Client: My target is ribosome-associated inhibitor A from Vibrio: MRVNITGKNIEITSAIREHIESKFKKLEKWQVDIISCQTAFSEEPNKQMKFEASITVPKGKLVASATHEDLYAAVNEVEQKLERQLNKLRHKPEARRTDKPELAEETE

The starting design is an antibody Fv: VH: EVTLKESGPALVKPTQTLTLTCTFSGFSLEEFGVAVGWIRQPPGKALEWLANILGRGKTYYNPSLKNRLTISKDTSKNQVVLTMTNMDPVDTATYYCARAKGPTIDVWGQGTMVTVSS VL: DIQMTQSPSSLSASVGDRVTITCLASEDISKHLAWYQQKPGKAPKLLIYAADKLQSGVPSRFSGSGSGTDYTLTISSLQPEDFATYYCQQYDDYPFTFGGGTKVEIK

This is the structural model for those sequences.
């Protein structure tokens, strides 16, 4: 799976790139053809880092974001949010509803 | 009702290529989070996952089989085909076609026994 | 590859017994674990997914537990139809891998 990674005022090191790629590879277990995967880092106030991801799947797009001081933790949380969305979608009759999943935020 | 049925030869000679066809009904491979795959079980031994194919044609293979596997689909016939090259007596097993919905295998075919011997 | 070690390889039990089967993963699989039941000459049947969630139509005497690397299938009161071989399977990462199986036999 190809993951596009961009950063605003943040160096994208090989270590964080490998972490993102490894985490997002695990989404493939959901038997969903991931057509594209776009990710971005941005700096928030108080040294917080925001990580956003958008994955395009057949008939839809899933989005998630997280903010943490630790970039690796933000990536982990985003991957978990996407996994929860994929899990919810496998329990619904997708063909009889909107063909595009709504933008989602973790509201817990 | 969801069903899957395996068809192909019961006996294959060493070095030959095995071709198995899975014919399924009661679902579409294009449904969200659905894959069809193959699992084998040597007599008296554990299950081994071989390959999955998704509705848009993305494939996944067990890397231990050294590129011996090809999985393909014919959506118009509700069929999935597995080929396995260079068969050896250790490949003697029951071969199952199965549906995965998300990450778990929720429906299995009855299986077909394939014996590899000279 | 994530290796699954299942124990015991076989056990003998009587109807009504409590049976416990364990599965150990070579690394943390985050509860991405399924349990299957297989009767002789038949295809496997899914019992438990996500380590502890019961598949529809499976009797409540079956339960799963565990986290990290250690997982357990429990049959609270063994019935005649439960004599079978049980397999765990991890689905945390490709390739998906199975445990070696546990054969539950009538005593």
């Amino acid at each position: 799976m190809r993951v596009n990674i961009t950063g605003k005022n943040i160096e994208i090191t090989s270590a964080i790139r490998e972490h993102i790629e490894s985490k997002f590879k695990k989404l493939e277990k959901w038997q969903v053809d991931i057509i594209s995967c776009q990710t971005a880092f941005s700096e928030e106030p108080n040294k917080q880092m925001k990580f956003e991801a958008s994955i395009t799947v057949p008939k839809g797009k899933l989005v998630a974001s997280a903010t943490h001081e630790d970039l690796y933790a933000a990536v982990n949380e985003v991957e978990q949010k996407l996994e929860r969305q994929l899990n919810k979608l496998r329990h619904k009759p997708e063909a009889r509803r909107t063909d595009k999943p709504e933008l989602a935020e973790e509201t817990e | 009702e969801v069903t899957l049925k395996e068809s192909g030869p019961a006996l294959v000679k060493p070095t030959q290529t095995l071709t198995l066809t899975c014919t399924f009904s009661g679902f579409s491979l294009e449904e969200f989070g659905v894959a069809v795959g193959w699992i084998r079980q040597p007599p008296g031994k554990a299950l081994e996952w071989l390959a999955n194919i998704l509705g848009r044609g993305k494939t996944y293979y067990n890397p231990s089989l050294k590129n011996r596997l090809t999985i393909s689909k014919d959506t118009s016939k509700n069929q999935v085909v597995l080929t396995m090259t260079n068969m050896d007596p250790v490949d003697t097993a029951t071969y199952y076609c199965a549906r995965a919905k998300g990450p778990t295998i929720d429906v299995w075919g009855q299986g077909t026994m394939v014996t590899v011997s000279s | 590859d994530i290796q699954m070690t299942q124990s015991p390889s076989s056990l003998s039990a009587s109807v009504g017994d409590r049976v416990t089967i364990t599965c150990l993963a070579s690394e943390d699989i985050s509860k991405h674990l399924a349990w299957y039941q297989q009767k002789p000459g038949k295809a496997p049947k899914l019992l438990i997914y996500a380590a502890d969630k019961l598949q529809s139509g499976v009797p409540s005497r079956f339960s799963g537990s565990g986290s990290g690397t250690d997982y357990t299938l429990t049959i609270s009161s063994l019935q005649p139809e439960d004599f079978a071989t049980y397999y765990c399977q991890q689905y945390d990462d490709y390739p998906f891998t199975f445990g070696g199986g546990t054969k539950v036999e009538i005593k």

How does it sit?

Consultant: The structures and binding effects here all come from computation rather than measurement. Numbering is sequential along each chain; binder residues carry VH or VL, and all others are the target's.

The Fv covers the end of a helix, the loop from Gln31 to Asp33, and a helix bearing Glu83, Leu89 and Arg90. VH Phe32 rests against Val32, Leu89 and Arg90, and VH Pro103 against Lys29 and Trp30. VL His32 and VL Phe96 also meet Lys29. Salt bridges join VH Arg56 to Asp33, VL Asp92 to Lys26, and VL Asp93 to Lys25. Each candidate is compared with its parent, the best design so far.

Client: Does VH F32W+A35H confer improved recognition of the target?

Consultant: No, predicted recognition worsens greatly. VH Phe32 lies on a largely nonpolar patch and VH Ala35 against Gln31. Both replacements are larger and may crowd the interface, but the candidate has no reliable pose in which to check that.

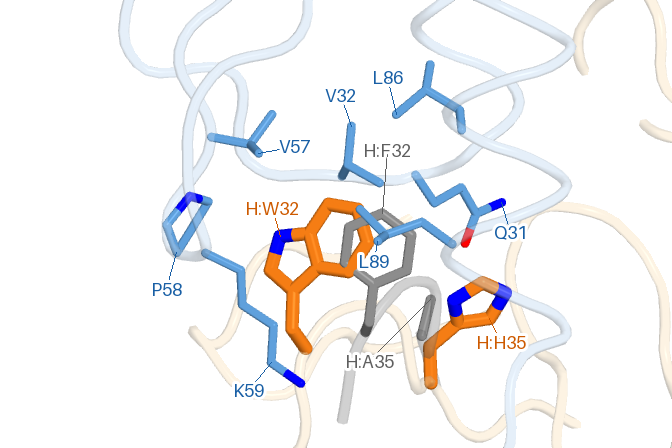
VH F32W+A35H near target Gln31, Val32 and Leu89, with old side chains gray, new ones orange and target residues blue. Here and below, any dashes link polar atoms that lie close in one sampled model; the text goes by what most predictions agree on, which may be fewer bonds.

Client: Suppose I say VH G102F would impair recognition. True?

Consultant: True, modelled recognition is severely impaired. VH Gly102 only grazes Lys29, Trp30, Gln31 and Arg90. A phenyl ring may not fit as this parent sits, though no trustworthy placement emerges to show it.

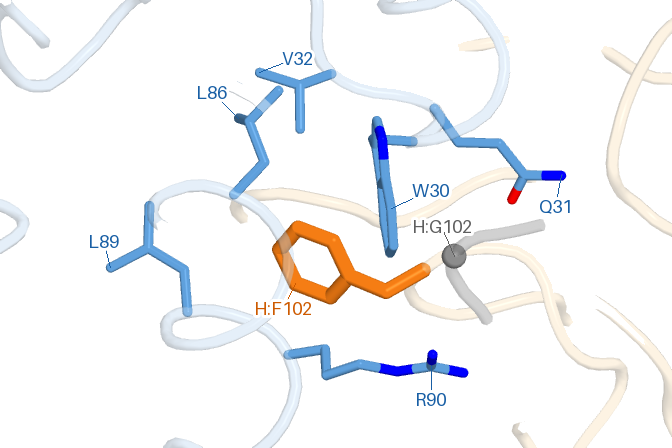
VH G102F near target Trp30, Gln31, Leu89 and Arg90.

Client: Does VH L54P + VL Y94F give better affinity than the parent has?

Consultant: Yes, better predicted affinity, and both substitutions carry forward. VH Pro54 keeps leucine's contact with Gln31 but leaves Val32. VL Phe94 gives up tyrosine's hydrogen bond to Gln31 and packs against Lys29 instead of Glu28. VH Arg56 eases off Asp33, while Gln31 gains packing from VH Asn52 and a backbone hydrogen bond with VH Gly102. The loops may settle better around Gln31, but neither substitution can be credited alone.

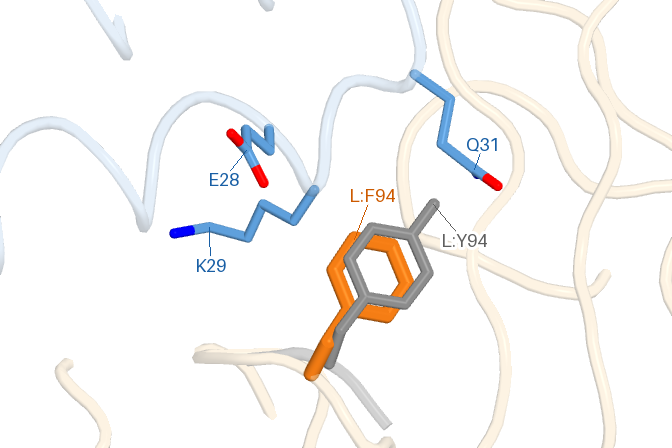
VL Y94F beside target Glu28, Lys29 and Gln31.

Client: Does VH P54D + VL F96I improve recognition?

Consultant: No, computed recognition is far worse, with no convincing pose. Aspartate brings charge to where VH Pro54 meets Gln31, and isoleucine replaces the VL Phe96 ring against Lys29. Either could be responsible.

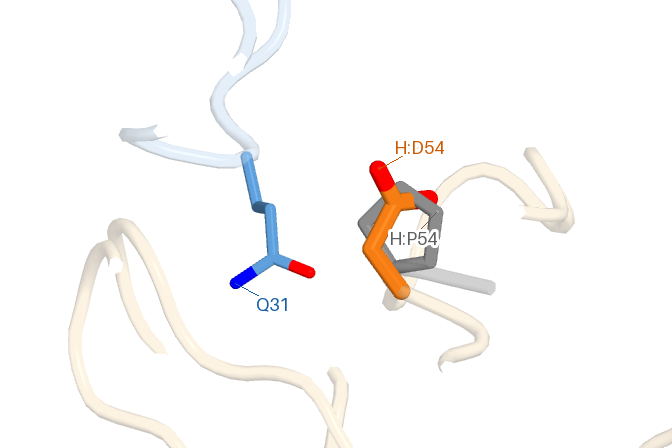
VH P54D beside target Gln31.

Client: VL H32Y would impair recognition. True?

Consultant: Not true; predicted recognition improves, and the tyrosine is kept. VL His32 touches Lys29 and hydrogen-bonds to Glu83. VL Tyr32 does both and also packs against Trp30 and Glu83. The larger ring probably fills the space better while still offering the carboxylate a donor.

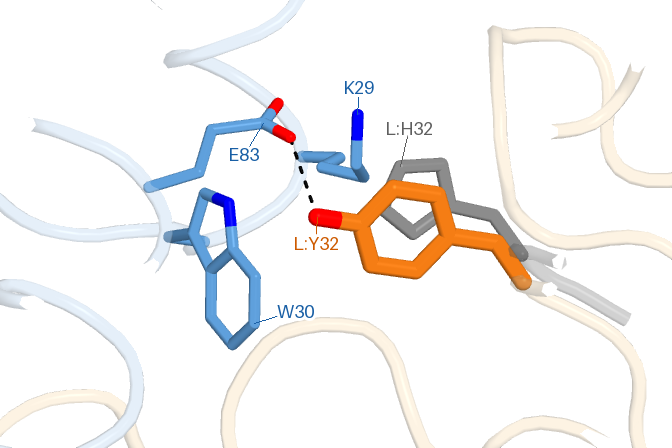
VL H32Y among target Lys29, Trp30 and Glu83.

Client: Does VH F32I give better affinity than the parent?

Consultant: No, about equal predicted affinity, so phenylalanine stays. VH Ile32 retains the contacts with Val32, Lys59 and Leu89 but loses Val57 and Arg90, while VL Asp92 gains packing against Lys26. A smaller hydrophobic side chain seems sufficient here.

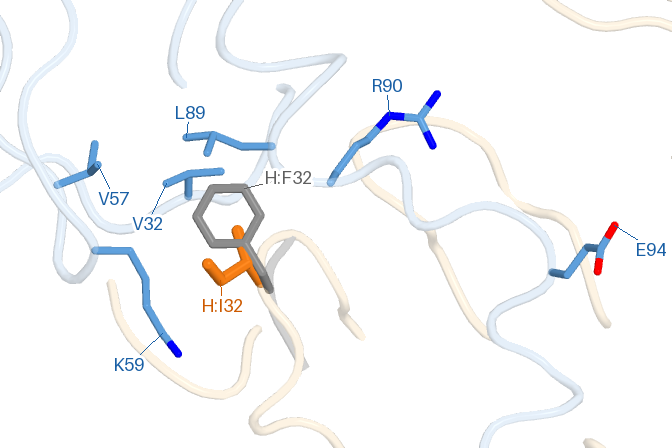
VH F32I near target Val32, Val57, Lys59, Leu89 and Arg90.

Client: Does VH E31Q confer improved recognition?

Consultant: No; modelled recognition is essentially unaffected, and the parent stands. VH Glu31 has no steady partner, whereas glutamine lies against Glu94. That peripheral contact apparently adds little.

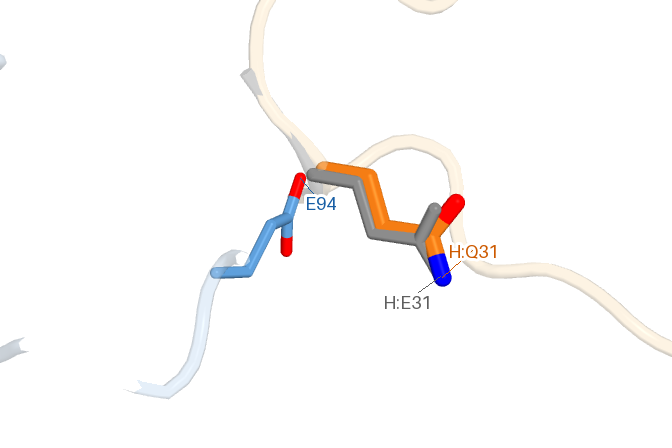
VH E31Q beside target Glu94.

Client: Is it true that VH G57T+G102F would impair recognition?

Consultant: Not true; predicted recognition stays about steady, and neither substitution is adopted. VH Thr57 meets Val32 and Asp33, where glycine only brushes Asp33. VH Phe102 packs against Trp30, Val32, Leu89 and Arg90, and its backbone hydrogen bond goes to Arg90 instead of Gln31.

The pose shifts. VH Phe32 reaches Pro58, the VH Gly33 backbone bonds to Gln31, and VH Arg56 forms a salt bridge with Asp33, but VH Asn52 loses its Gln31 packing and VH Lys101 its backbone bond to Arg90. The ring can evidently fit in this setting, with gains and losses perhaps cancelling.

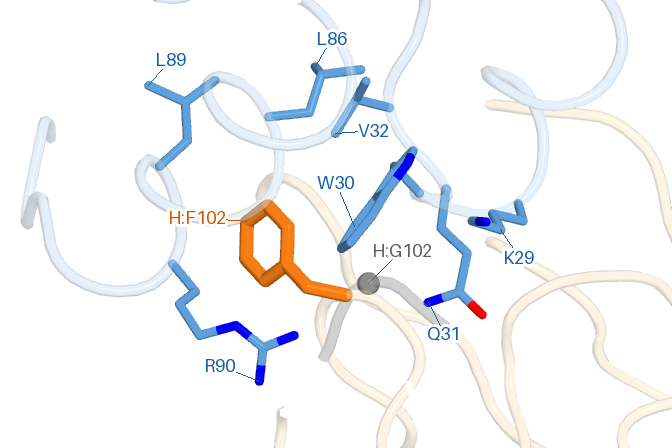
VH G102F among target Trp30, Val32, Leu89 and Arg90.

Client: Does VH R56K+P103H give better affinity than the parent has?

Consultant: No, much poorer expected affinity, and no dependable pose. VH Arg56 only skims the target in the parent, while VH Pro103 sits against Lys29 and Trp30. Losing that compact, rigid residue is the likelier cause, though the two are not separated.

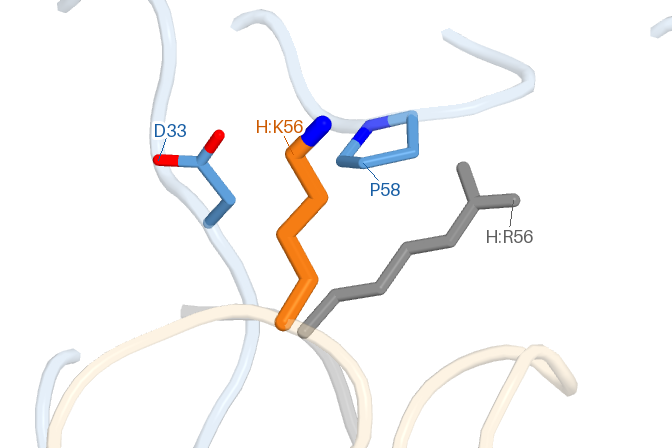
VH R56K near target Asp33 and Pro58.

Client: Does VH A35S+G102F + VL Q55E confer improved recognition?

Consultant: Yes, predicted recognition improves, and all three carry forward. VH Ser35 hydrogen-bonds to Gln31, which alanine hardly reaches. VH Phe102 trades glycine's backbone bond to Gln31 for packing against Trp30, Leu89 and Arg90. VL Glu55 forms a salt bridge with Arg90, where glutamine has no steady contact.

As the pose shifts, VH Tyr60 moves from Glu28 to Gln31, VH Pro103 leaves Lys29, VH Thr104 hydrogen-bonds to Arg90, and VH Lys101 brings its positive charge near that arginine. The new polar contacts may help seat the ring, but individual contributions are unknown.

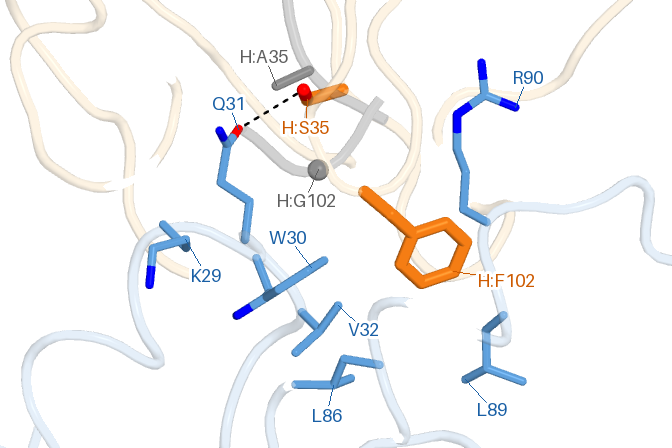
VH A35S+G102F near target Trp30, Gln31, Leu89 and Arg90.

Client: VL Y32S+S56D+F94L would impair recognition. True?

Consultant: True, computed recognition suffers badly, and the Fv cannot be placed reliably. In the parent, VL Tyr32 covers Lys29, Trp30 and Glu83, VL Phe94 covers Glu28, Lys29 and Gln31, and VL Ser56 has no lasting contact. Removing both rings plausibly strips away much of the packing around Lys29.

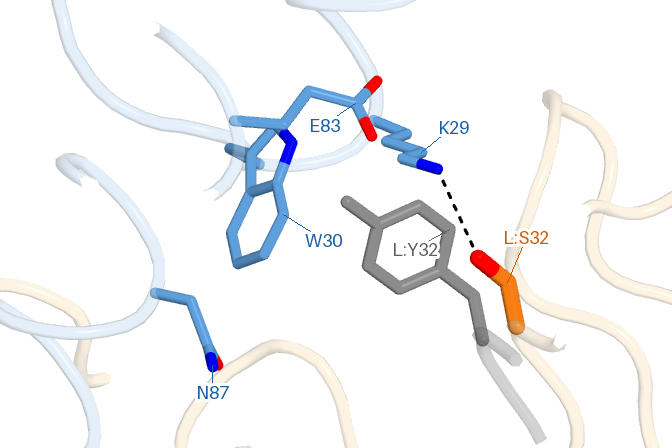
VL Y32S near target Lys29, Trp30 and Glu83.

Client: Does VH N52Y + VL Y32N+F96Y give better affinity than the parent?

Consultant: No, far poorer predicted affinity. VH Asn52 packs against and hydrogen-bonds to Gln31, where tyrosine may be too bulky. The candidate also loses the VL Tyr32 ring and adds a hydroxyl to VL Phe96 beside Lys29. Without a credible pose, the cause stays open.

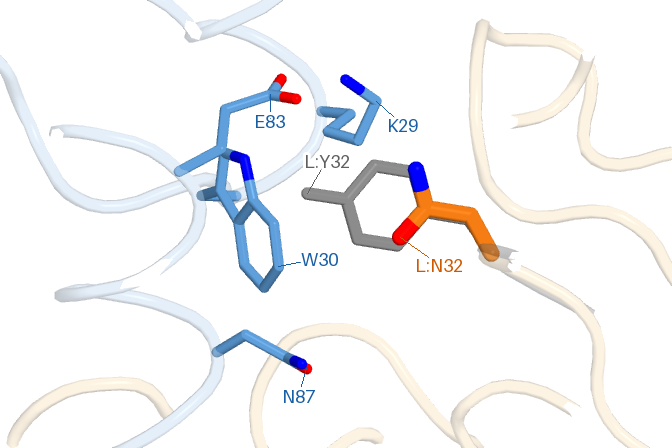
VL Y32N, laid onto the parent's pose, near target Lys29, Trp30 and Glu83.

Client: Does VL F96D improve recognition?

Consultant: No, modelled recognition worsens sharply, leaving no well-defined pose. An acid near Lys29 might look attractive, but lysine also has a long hydrocarbon stem. VL Phe96 probably supplies packing that a short, charged aspartate cannot.

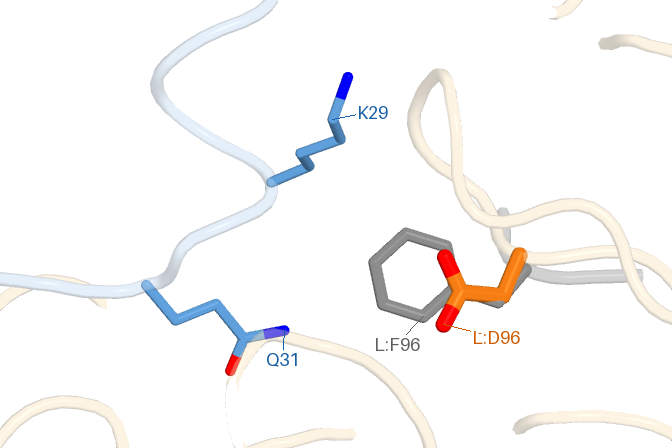
VL F96D beside target Lys29 and Gln31.

Client: Suppose VH T104D + VL Y32H would impair recognition. True?

Consultant: True, recognition is predicted to decline. VH Asp104 turns threonine's hydrogen bond with Arg90 into a salt bridge. VL His32 keeps Lys29 and Trp30 but loses both packing and hydrogen bonding with Glu83. VH Pro103 regains Lys29 and VL Lys53 meets His91, yet the parent stays ahead. Losing Glu83 is a plausible cause, though the aspartate may contribute.

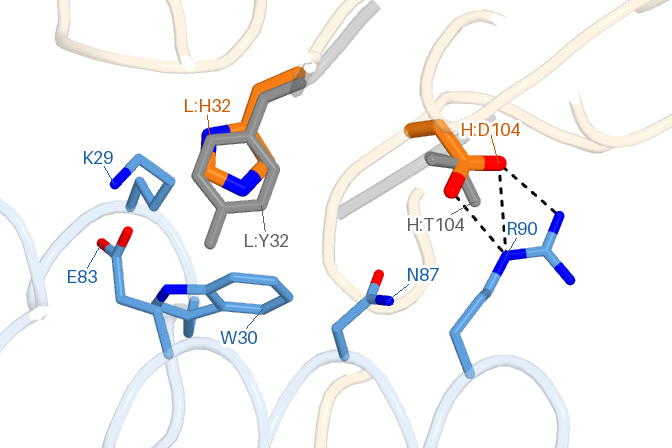
VH T104D + VL Y32H near target Lys29, Trp30, Glu83 and Arg90.

Client: Does VH S35A+K101E + VL Y32F give better affinity than the parent has?

Consultant: No, poorer predicted affinity. VH Glu101 removes the like charge beside Arg90 but scarcely reaches it or His91. VH Ala35 loses the hydrogen bond to Gln31. VL Phe32 still lies against Trp30 and Glu83, but without the Glu83 hydrogen bond or Lys29 contact. VH Tyr60 regains Glu28 and VH Pro103 regains Lys29, while packing lapses between VH Asn52 and Gln31 and between VL Asp92 and Lys29. The missing hydroxyls probably cost more than the charge reversal returns.

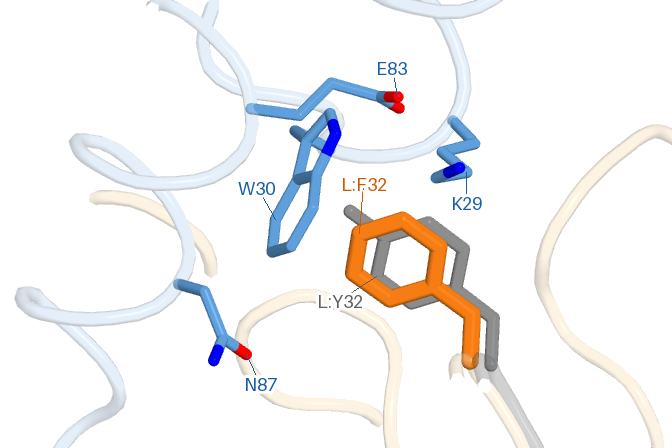
VL Y32F near target Lys29, Trp30 and Glu83.

Client: Which design comes out best overall?

Consultant: The one carrying VH A35S+L54P+G102F and VL H32Y+Q55E+Y94F. Its predicted binding is far better than the starting design's, with moderate confidence in the modelled interface.

Its sequence: VH: EVTLKESGPALVKPTQTLTLTCTFSGFSLEEFGVSVGWIRQPPGKALEWLANIPGRGKTYYNPSLKNRLTISKDTSKNQVVLTMTNMDPVDTATYYCARAKFPTIDVWGQGTMVTVSS VL: DIQMTQSPSSLSASVGDRVTITCLASEDISKYLAWYQQKPGKAPKLLIYAADKLESGVPSRFSGSGSGTDYTLTISSLQPEDFATYYCQQYDDFPFTFGGGTKVEIK

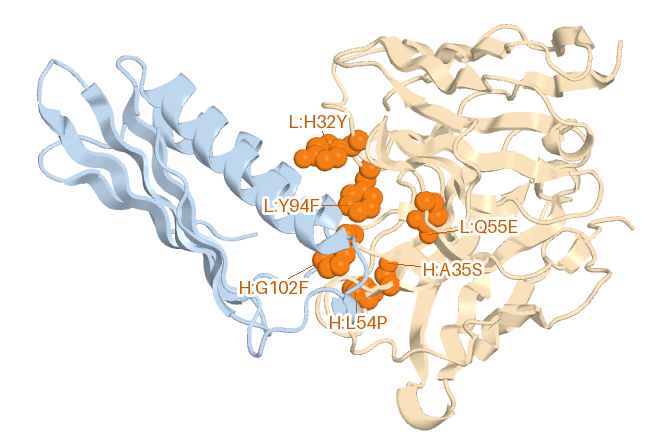
The whole final complex, with the target pale blue, the binder pale orange and side chains that differ from the start as orange spheres.

Client: What does this target want from a binder?

Consultant: The predictions favor aromatic rings around Lys29, at VL positions 32, 94 and 96. The clearest case is VL Tyr32, which also covers Trp30 and hydrogen-bonds to Glu83. Around Gln31, they favor compact residues: VH Ser35 and VH Asn52 for hydrogen bonds, with VH Pro54 nearby. The Val32 and Leu89 patch suits a hydrophobic side chain at VH position 32, either phenylalanine or isoleucine.

At Trp30 and Arg90, the favored arrangement combines packing from VH Phe102 and VH Pro103 with a salt bridge from VL Glu55. Context matters, since VH G102F alone is strongly disfavored in the starting design.

The predictions argue against aspartate at VL position 96 and against giving up VL Tyr32. Less certainly, because the substitutions come in groups, they discourage bulk or charge beside Gln31 and replacing VH Pro103.